Designing a minibinder against an SMI1/KNR4 family protein

The target is an SMI1/KNR4 family protein from uncultured Oscillibacter sp., possibly a single domain of it.

Target sequence: MDYLNWIQKMVTVRDEMRSLDSEKLYRYYPPNKGCSAEDIFQVENRLKITMDSQYAEFLKCADGWREFFASISLLGTRELISGPDMEMAKELLKIVHPLNPQLGFAEDELLPIAVDEVGACFFVITPPINGENGEVIWFAGQEVERYDSFDRFLSAILQYNIDDLEESFKGQESK

Starting binder: MIYIYPPPDELPKGRIESIDAEMITIDEGDRETRIIIQTFKDEDGNEVTVIIIIRFRDRRRRRR

Here is the predicted structure of the unmutated complex.
Amino acid sequence: MDYLNWIQKMVTVRDEMRSLDSEKLYRYYPPNKGCSAEDIFQVENRLKITMDSQYAEFLKCADGWREFFASISLLGTRELISGPDMEMAKELLKIVHPLNPQLGFAEDELLPIAVDEVGACFFVITPPINGENGEVIWFAGQEVERYDSFDRFLSAILQYNIDDLEESFKGQESK
Amino acid sequence: MIYIYPPPDELPKGRIESIDAEMITIDEGDRETRIIIQTFKDEDGNEVTVIIIIRFRDRRRRRR
């Protein structure tokens, strides 16, 4: 996947949404500057994980993105290591994991990668196995949706932003 | 589209201890709407109910 092209499309959609969002329903932040390979290594070392390669390569293009979808923020290398978003996501995962017994992963195998401001929604990525990328899982108390890879998750997020722009801000379809 | 209510300043201030969640799925033909009702209870006994409305478009293949 071409992550710089995806970022450009997202920025275009979010910028248009901002110009139409007279009620200031959302806040709009630029993507963070990309990280280095050393930043990825530090995450892996501190967390004792192997990071999904698609997620890691994306972070080198944009190291997180505050509120890139509604109030949901994509976590970058700094947020993955420490901070209130990761702390909240991990605490919520402890509560949510037993509610989803057929998930197929232990709690400590799941890495939070996106969380909304209040923890109502969060996303986790599963560990990469034998050179295969992990899945992304959307929780809101229960599993809402699952994406076969981080790239599929990004494609979905772009589409959700496009749909939101068209339904909620541009067209009367939002009523 | 995703809508999350209430605003952040209305949320529980303590550490969340439990979540009760219900998901309602409404099939609208070429779209699917999910209404998720979550009740968070914090360590001090405060409760907040968060409502999430998600509208998915072009989901027709998923019904097969």
């Amino acid at each position: 996947m071409d992550y710089l092209n995806w970022i450009q499309k997202m920025v275009t959609v979010r910028d248009e949404m901002r110009s139409l969002d007279s009620e200031k329903l959302y806040r709009y932040y630029p993507p963070n500057k990309g990280c280095s390979a050393e930043d990825i290594f530090q995450v892996e070392n501190r967390l004792k994980i192997t990071m999904d390669s698609q997620y890691a390569e994306f972070l080198k293009c944009a190291d997180g993105w505050r509120e890139f979808f509604a109030s949901i923020s994509l976590l970058g290398t700094r947020e993955l290591i420490s901070g209130p978003d990761m702390e909240m996501a991990k605490e919520l995962l402890k509560i949510v994991h037993p509610l989803n017994p057929q998930l197929g992963f232990a709690e400590d195998e799941l890495l939070p990668i996106a969380v909304d401001e209040v923890g109502a929604c969060f996303f986790v990525i599963t560990p990469p196995i034998n050179g295969e990328n992990g899945e992304v899982i959307w929780f809101a108390g229960q599993e809402v949706e699952r994406y076969d890879s981080f790239d599929r998750f990004l494609s979905a997020i772009l589409q959700y932003n496009i749909d939101d722009l068209e339904e909620s801000f541009k067209g009367q379809e939002s009523k | 589209m995703i809508y999350i209510y209430p605003p952040p300043d209305e949320l529980p201030k303590g550490r969340i201890e439990s979540i009760d969640a219900e998901m309602i799925t409404i099939d609208e033909g070429d779209r699917e709407t999910r209404i998720i009702i979550q009740t968070f209870k914090d360590e001090d006994g405060n409760e907040v109910t968060v409502i999430i409305i998600i509208r998915f478009r072009d989901r027709r293949r998923r019904r097969r």

Nothing here is measured: every structure and every effect on binding is a computed prediction.

Step 1. Problem: What happens with P8Y in a binder loop and R34W in its third strand? Solution: The variant ranks lower, so the starting binder remains the working design. R34 lies against target V144, hydrogen-bonds to its backbone and forms a salt bridge with target E145. Tryptophan keeps only the nonpolar contact. Y8 still meets target E117 but gives up V118, so either swap could be responsible.

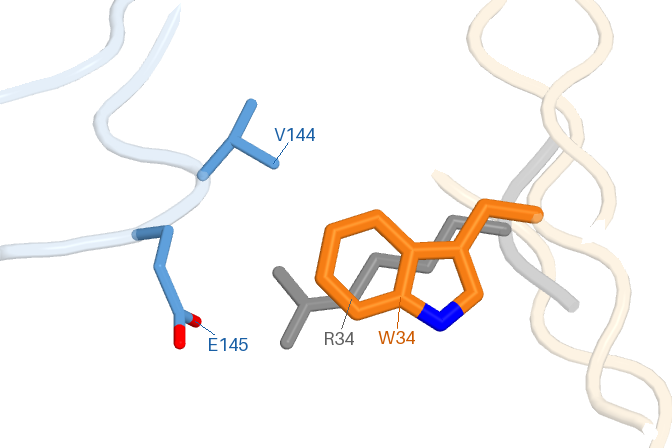
R34W beside target V144 and E145, with the old side chain in gray, the new one in orange and target residues in blue. Dashes in these pictures mark polar contacts in a single prediction; the text follows the consensus of the predictions, so the two can differ.

Step 2. Problem: How does the binder fare with I2L in its first strand and K13V in a loop? Solution: It ranks about the same, and neither swap is kept. Like isoleucine, L2 touches target F69 and W138 and makes a backbone hydrogen bond to Y26. It also reaches target A70 and I72, without an evident net gain. Binder position 13 makes no lasting contact as either residue.

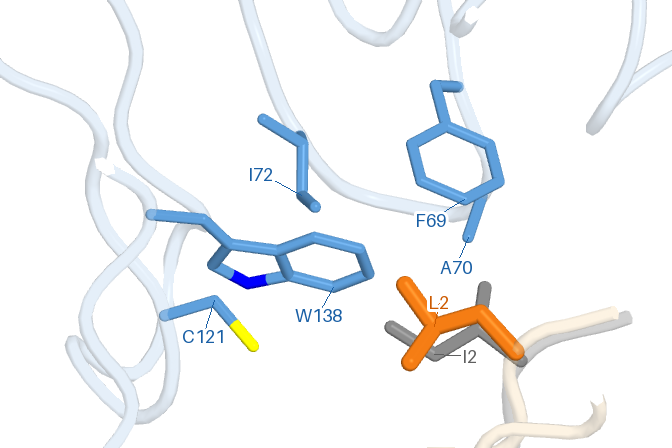
I2L with target F69, A70, I72, C121 and W138.

Step 3. Problem: What follows from R57K in the fourth strand and R62E in the tail? Solution: The ranking holds level, and the working design stays. K57, like arginine, rests against target D163 and E167 and forms a salt bridge with E167, so either positive side chain seems to suit this acidic patch. Binder position 62 has no stable target partner before or after.

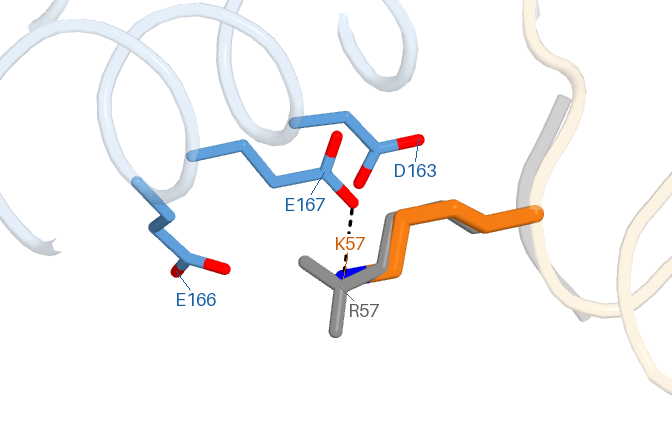
R57K with target D163, E166 and E167.

Step 4. Problem: Where do I4M in the first strand and F40V in the third leave the binder? Solution: They rank lower and are dropped. M4 settles against target V118 and A120, where isoleucine only grazes the surface. Valine, however, is much shorter than F40 and loses its contact with target A120. Binder P8 also lets go of target E117. Lost reach at position 40 may outweigh the gain at position 4.

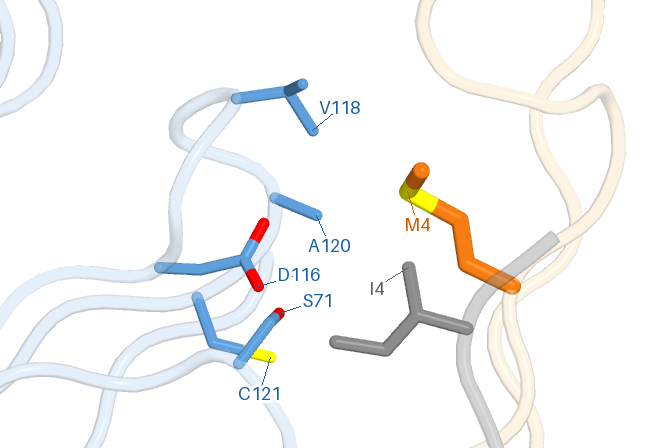
I4M with target S71, D116, V118, A120 and C121.

Step 5. Problem: What about I36V and F40H, both in the third strand? Solution: The rank is essentially unchanged, so neither is adopted. V36 still covers target A140, while H40 leaves target A120 and only brushes V118. Binder I4 picks up A120, and I54 and F56 gain target V144, perhaps offsetting losses that include the salt bridge from R34 to target E145.

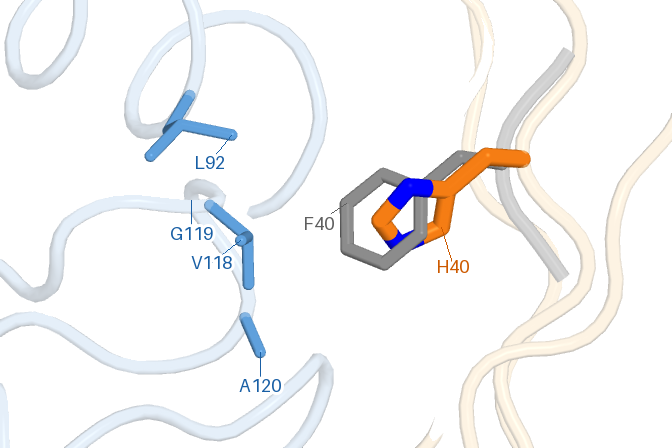
F40H with target L92, V118, G119 and A120.

Step 6. Problem: How do I19Y in the second strand and I36R in the third turn out? Solution: The pair ranks far lower and is discarded. No reliable bound arrangement emerges, so the new contacts are unknown. In the working design, I19 lies against target I95 and I36 against target A140. A bulky ring or a long charged side chain could disturb these small nonpolar contacts.

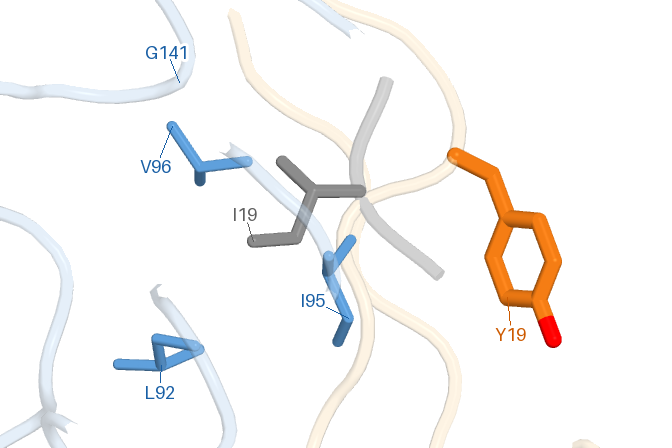
I19Y, laid onto the earlier design's pose, with target L92, I95, V96 and G141.

Step 7. Problem: What comes of combining F40R in the third strand with R57K in the fourth? Solution: This variant ranks higher and becomes the working design, carrying both swaps. R40 trades phenylalanine's contact with target A120 for a hydrogen bond to the backbone of target V118. Arginine's long, polar side chain is well suited to reaching an exposed loop backbone. Binder I4 gains A120, and I54 and F56 gain target V144. K57 keeps the same acidic partners, and since R57K is part of a neutral pair in step 3, R40 is the likelier contributor.

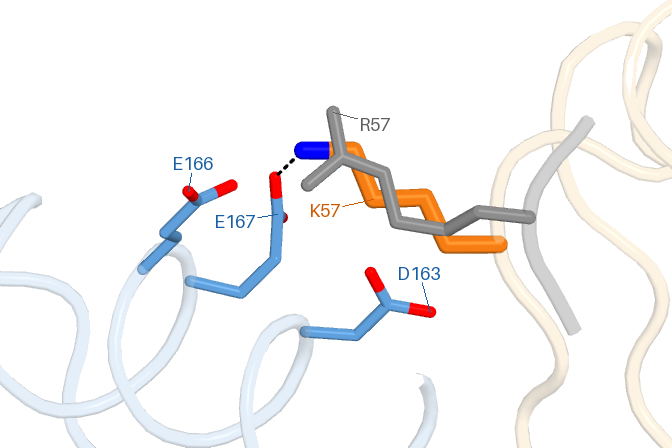
R57K with target D163, E166 and E167.

Step 8. Problem: What is the effect of L11V in a loop and I54E in the fourth strand? Solution: The binder ranks far lower, and both are rejected. V11 keeps leucine's contact with target V118. E54 still touches target W138 but loses V144, and it brings a negative charge to a nonpolar patch, which is probably costly. Nearby, binder F56 also leaves V144, and K57 loses its salt bridge with target E167.

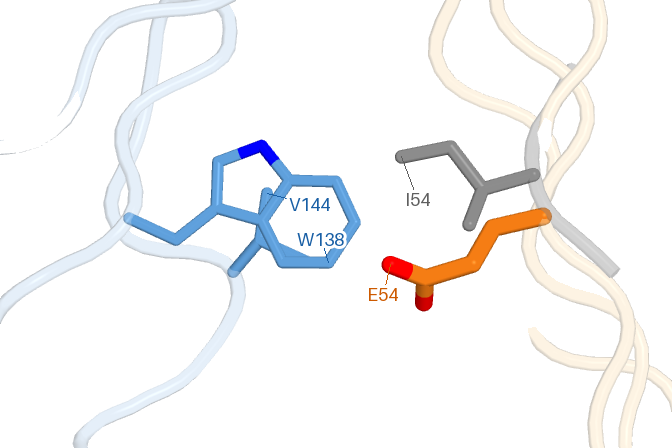
I54E with target W138 and V144.

Step 9. Problem: How does I19Y do alongside E22Y, both in the second strand? Solution: It ranks lower, leaving the working design as it is. Y19 spreads from target I95 onto L92, V96 and G141, but binder I16 loses its hold on I95. Binder position 22 only skims target Q142 either way. The tyrosine at 19 may displace a neighbor, and a broader contact need not mean a better fit.

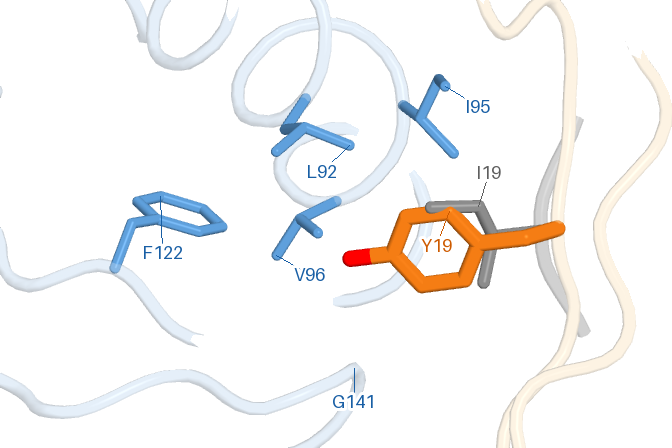
I19Y with target L92, I95, V96, F122 and G141.

Step 10. Problem: What if two side chains shorten, with E22D in the second strand and I54V in the fourth? Solution: The result ranks far lower and is not kept. The model cannot place this binder with confidence. E22 has only a glancing contact with target Q142, whereas I54 lies against both W138 and V144 of the target. Valine may be too short for that patch, though E22D could share the blame.

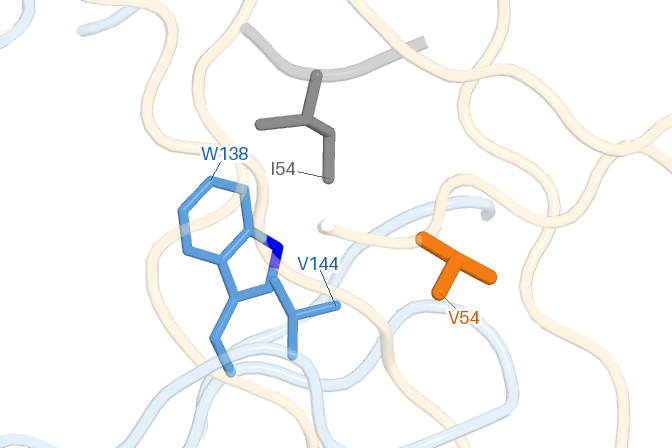
I54V, laid onto the earlier design's pose, with target W138 and V144.

Step 11. Problem: What do two alanines do, E22A in the second strand and R40A in the third? Solution: They rank far lower, and the working design stands. A22 grazes target Q142 just as glutamate does. A40 cannot reach the backbone of target V118 and finds no other lasting partner. That missing hydrogen bond is the clearest change and a plausible cause.

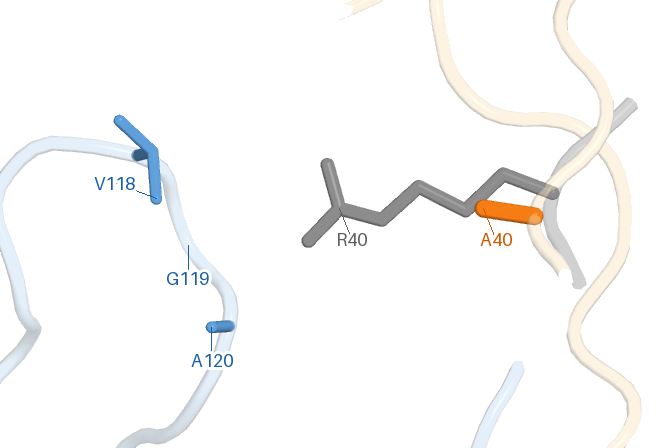
R40A with target V118, G119 and A120.

Step 12. Problem: How do the neighboring second-strand swaps A21G and E22V fare? Solution: Far lower is where they rank, so both go. A21 sits against target G141 and makes a backbone hydrogen bond to Q142. Glycine loses both, perhaps because its flexibility loosens the strand. V22 remains marginal at the interface, and binder R59 loses its salt bridge with target E145. A new one from binder R15 to target E91 does not rescue the variant.

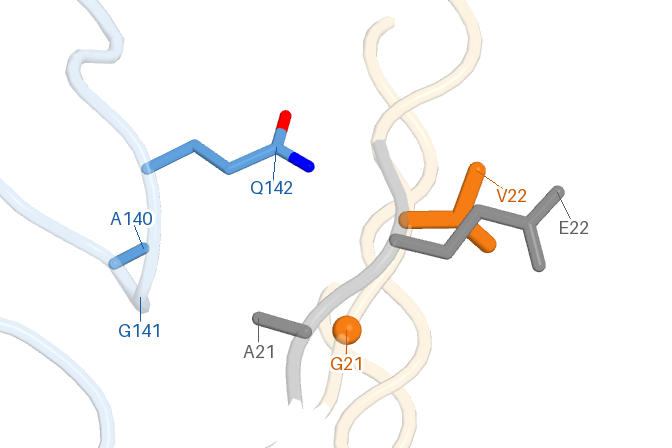
A21G and E22V with target A140, G141 and Q142.

Step 13. Problem: What happens when R34T and R40A replace two arginines in the third strand? Solution: The variant ranks far lower and is set aside. It has no dependable binding pose. The swaps remove the side chains that hydrogen-bond to the backbone at target V144 and V118, and both replacements are probably too short to stand in. R40A also appears in step 11, so the separate cost of R34T is unknown.

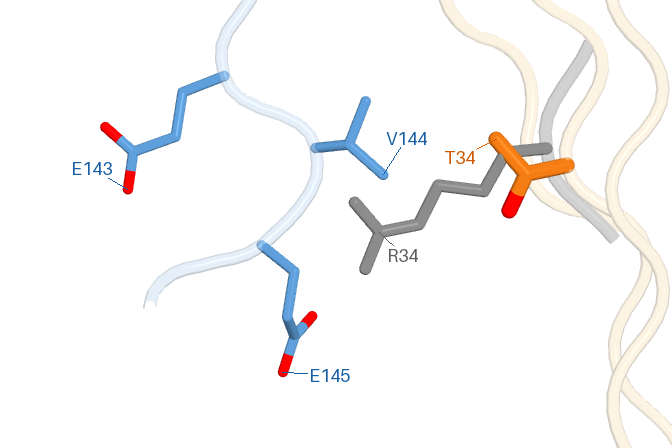
R34T with target E143, V144 and E145.

Step 14. Problem: Where does I2L in the first strand rank when paired with R31H in the third? Solution: It ranks higher, and both swaps enter the working design. Here I2 touches only target F69, while leucine, which branches farther from the backbone, adds A70, I72 and C121. H31 replaces a salt bridge to target E167 with a hydrogen bond and close contact to the same residue. Binder I16 also gains target L92. Because I2L brings no evident gain in step 2, the benefit could come from H31, from the changed background or from the combination.

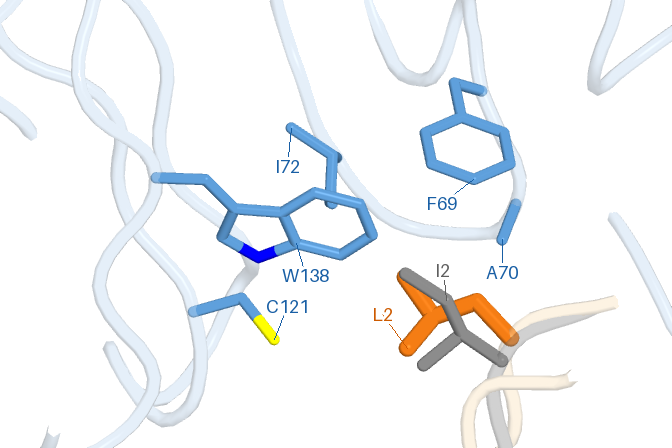
I2L with target F69, A70, I72, C121 and W138.

Step 15. Problem: What do I54F and R55L do to the fourth strand? Solution: The pair ranks lower and is left out. F54 keeps target W138 and reaches F69 and Y160, but leaves V144. L55, like arginine, has no lasting target contact. Hydrogen bonds from binder M1 to target D164 and from H31 to target E167 disappear, suggesting that the larger ring may shift how the binder sits.

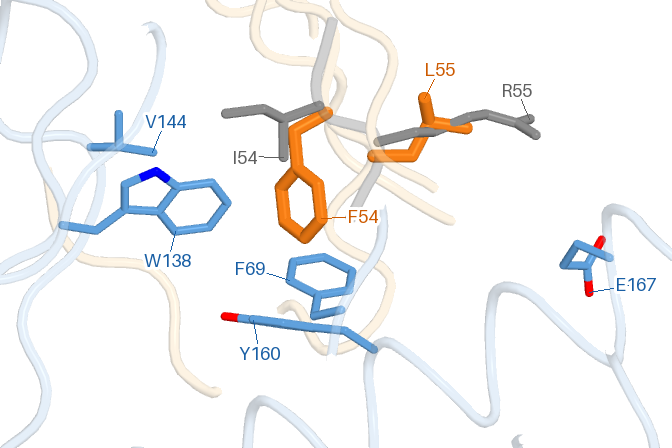
I54F and R55L with target F69, W138, V144, Y160 and E167.

Step 16. Problem: How does the binder respond to S18M in the second strand and H31Y in the third? Solution: It ranks far lower, so neither carries forward. Serine only brushes target I95, while M18 rests against I95 and G141. Meanwhile binder I19 loses I95 and I16 loses target L92, as though methionine crowds them off the helix. Y31 keeps a hydrogen bond to target E167 but not histidine's close fit, which may also matter.

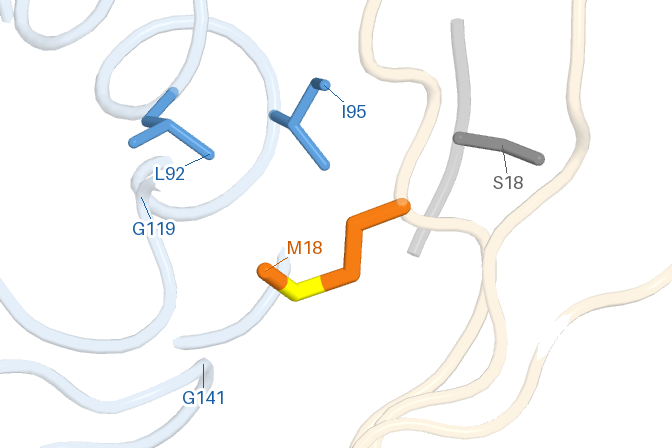
S18M with target L92, I95, G119 and G141.

Step 17. Problem: What if R40F and K57R restore the starting residues in the third and fourth strands? Solution: The reversal ranks far lower and is not adopted. F40 cannot hydrogen-bond to target V118 and only grazes L92 and A120. R57 keeps the salt bridge to target E167 but lacks the one that K57 now makes to E166. Together with steps 7 and 11, this points toward arginine at position 40, without isolating it.

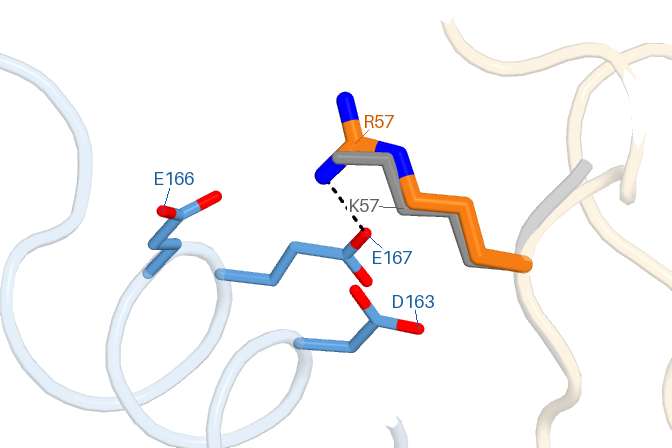
K57R with target D163, E166 and E167.

Step 18. Problem: What results from R34W in the third strand and R62Y in the tail? Solution: This combination ranks far lower, and the working design is retained. As in step 1, tryptophan touches target V144 but loses the hydrogen bond to its backbone. Y62 finds target A156 and Q159, hydrogen-bonding to the latter, and binder R59 takes up a bond to the V144 backbone. These gains do not compensate, which suggests that arginine matters at position 34 itself.

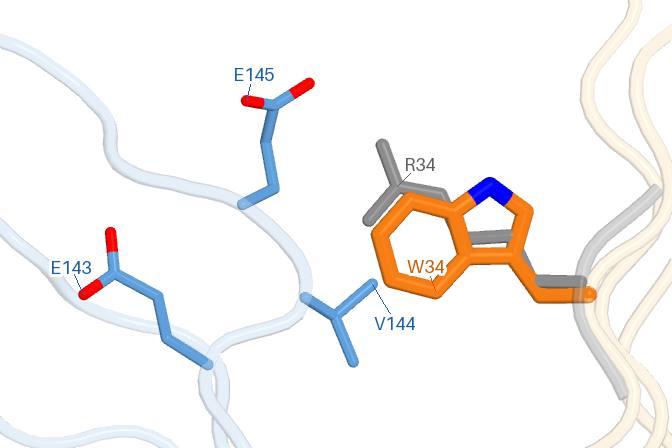
R34W with target E143, V144 and E145.

Step 19. Problem: How do A21V in the second strand and K57R in the fourth compare with the working design? Solution: They rank about level with it and are not taken up. V21 lies against target G141 and Q142, perhaps making up for its lost backbone hydrogen bond to Q142. R57 forms salt bridges with target D163, E166 and E167. The even result fits the idea that either positive residue serves here, and that R40F is the main cost in step 17.

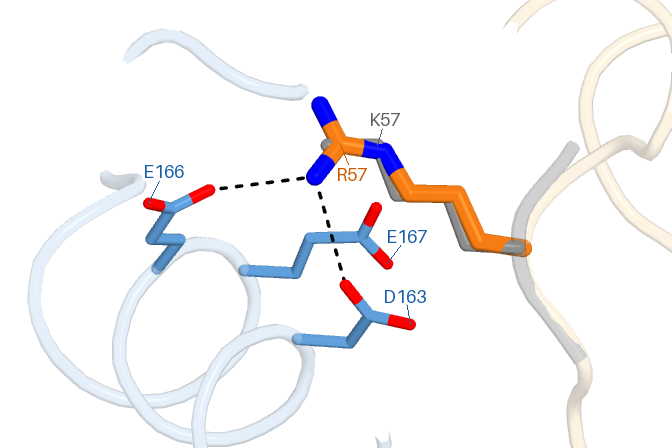
K57R with target D163, E166 and E167.

The best design overall is the one from step 14, carrying I2L, R31H, F40R and R57K. It ranks far higher than the start, and its interface is predicted with confidence.

Final binder: MLYIYPPPDELPKGRIESIDAEMITIDEGDHETRIIIQTRKDEDGNEVTVIIIIRFKDRRRRRR

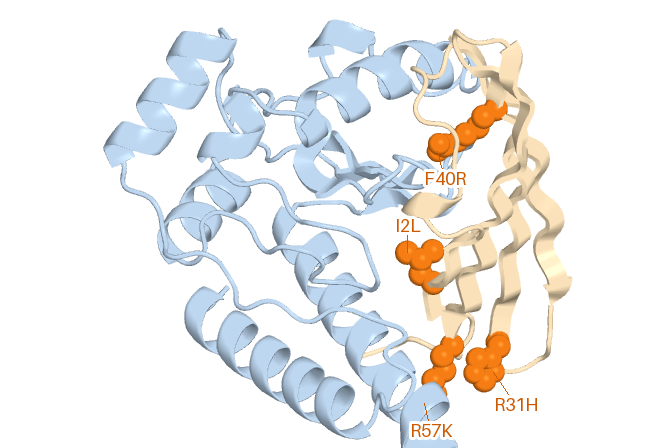
The whole final complex, with the target in pale blue, the binder in pale orange and the side chains that differ from the start as orange spheres.

What does this target want from a binder? Since the swaps come in pairs, single-position preferences are inferences. The predictions favor arginine at binder positions 34 and 40, long and polar enough to hydrogen-bond to the backbone at target V144 and V118. For the target's acidic helix, they favor lysine or arginine at binder 57, facing D163, E166 and E167, with histidine at 31 against E167.

Between these polar contacts, the predictions favor nonpolar side chains of well-matched size. Binder I54 and F56 cover target W138 and V144, and L2 meets target F69, A70, I72 and C121. Binder I16 and I19 hold the target helix bearing L92 and I95. Isoleucine or valine serves at binder 36 against target A140, and alanine or valine at 21 against target G141.

The predictions argue against charging, shrinking or enlarging binder I54, against short or purely nonpolar side chains at 40, and against tryptophan or threonine at 34. Glycine at 21, arginine at 36, tyrosine at 31 and added bulk at 18 or 19 also appear only in lower-ranking variants. So does every replacement of binder E22, which its faint contact does not explain. Extra contacts do not by themselves improve predicted binding, especially when established ones are lost along the way.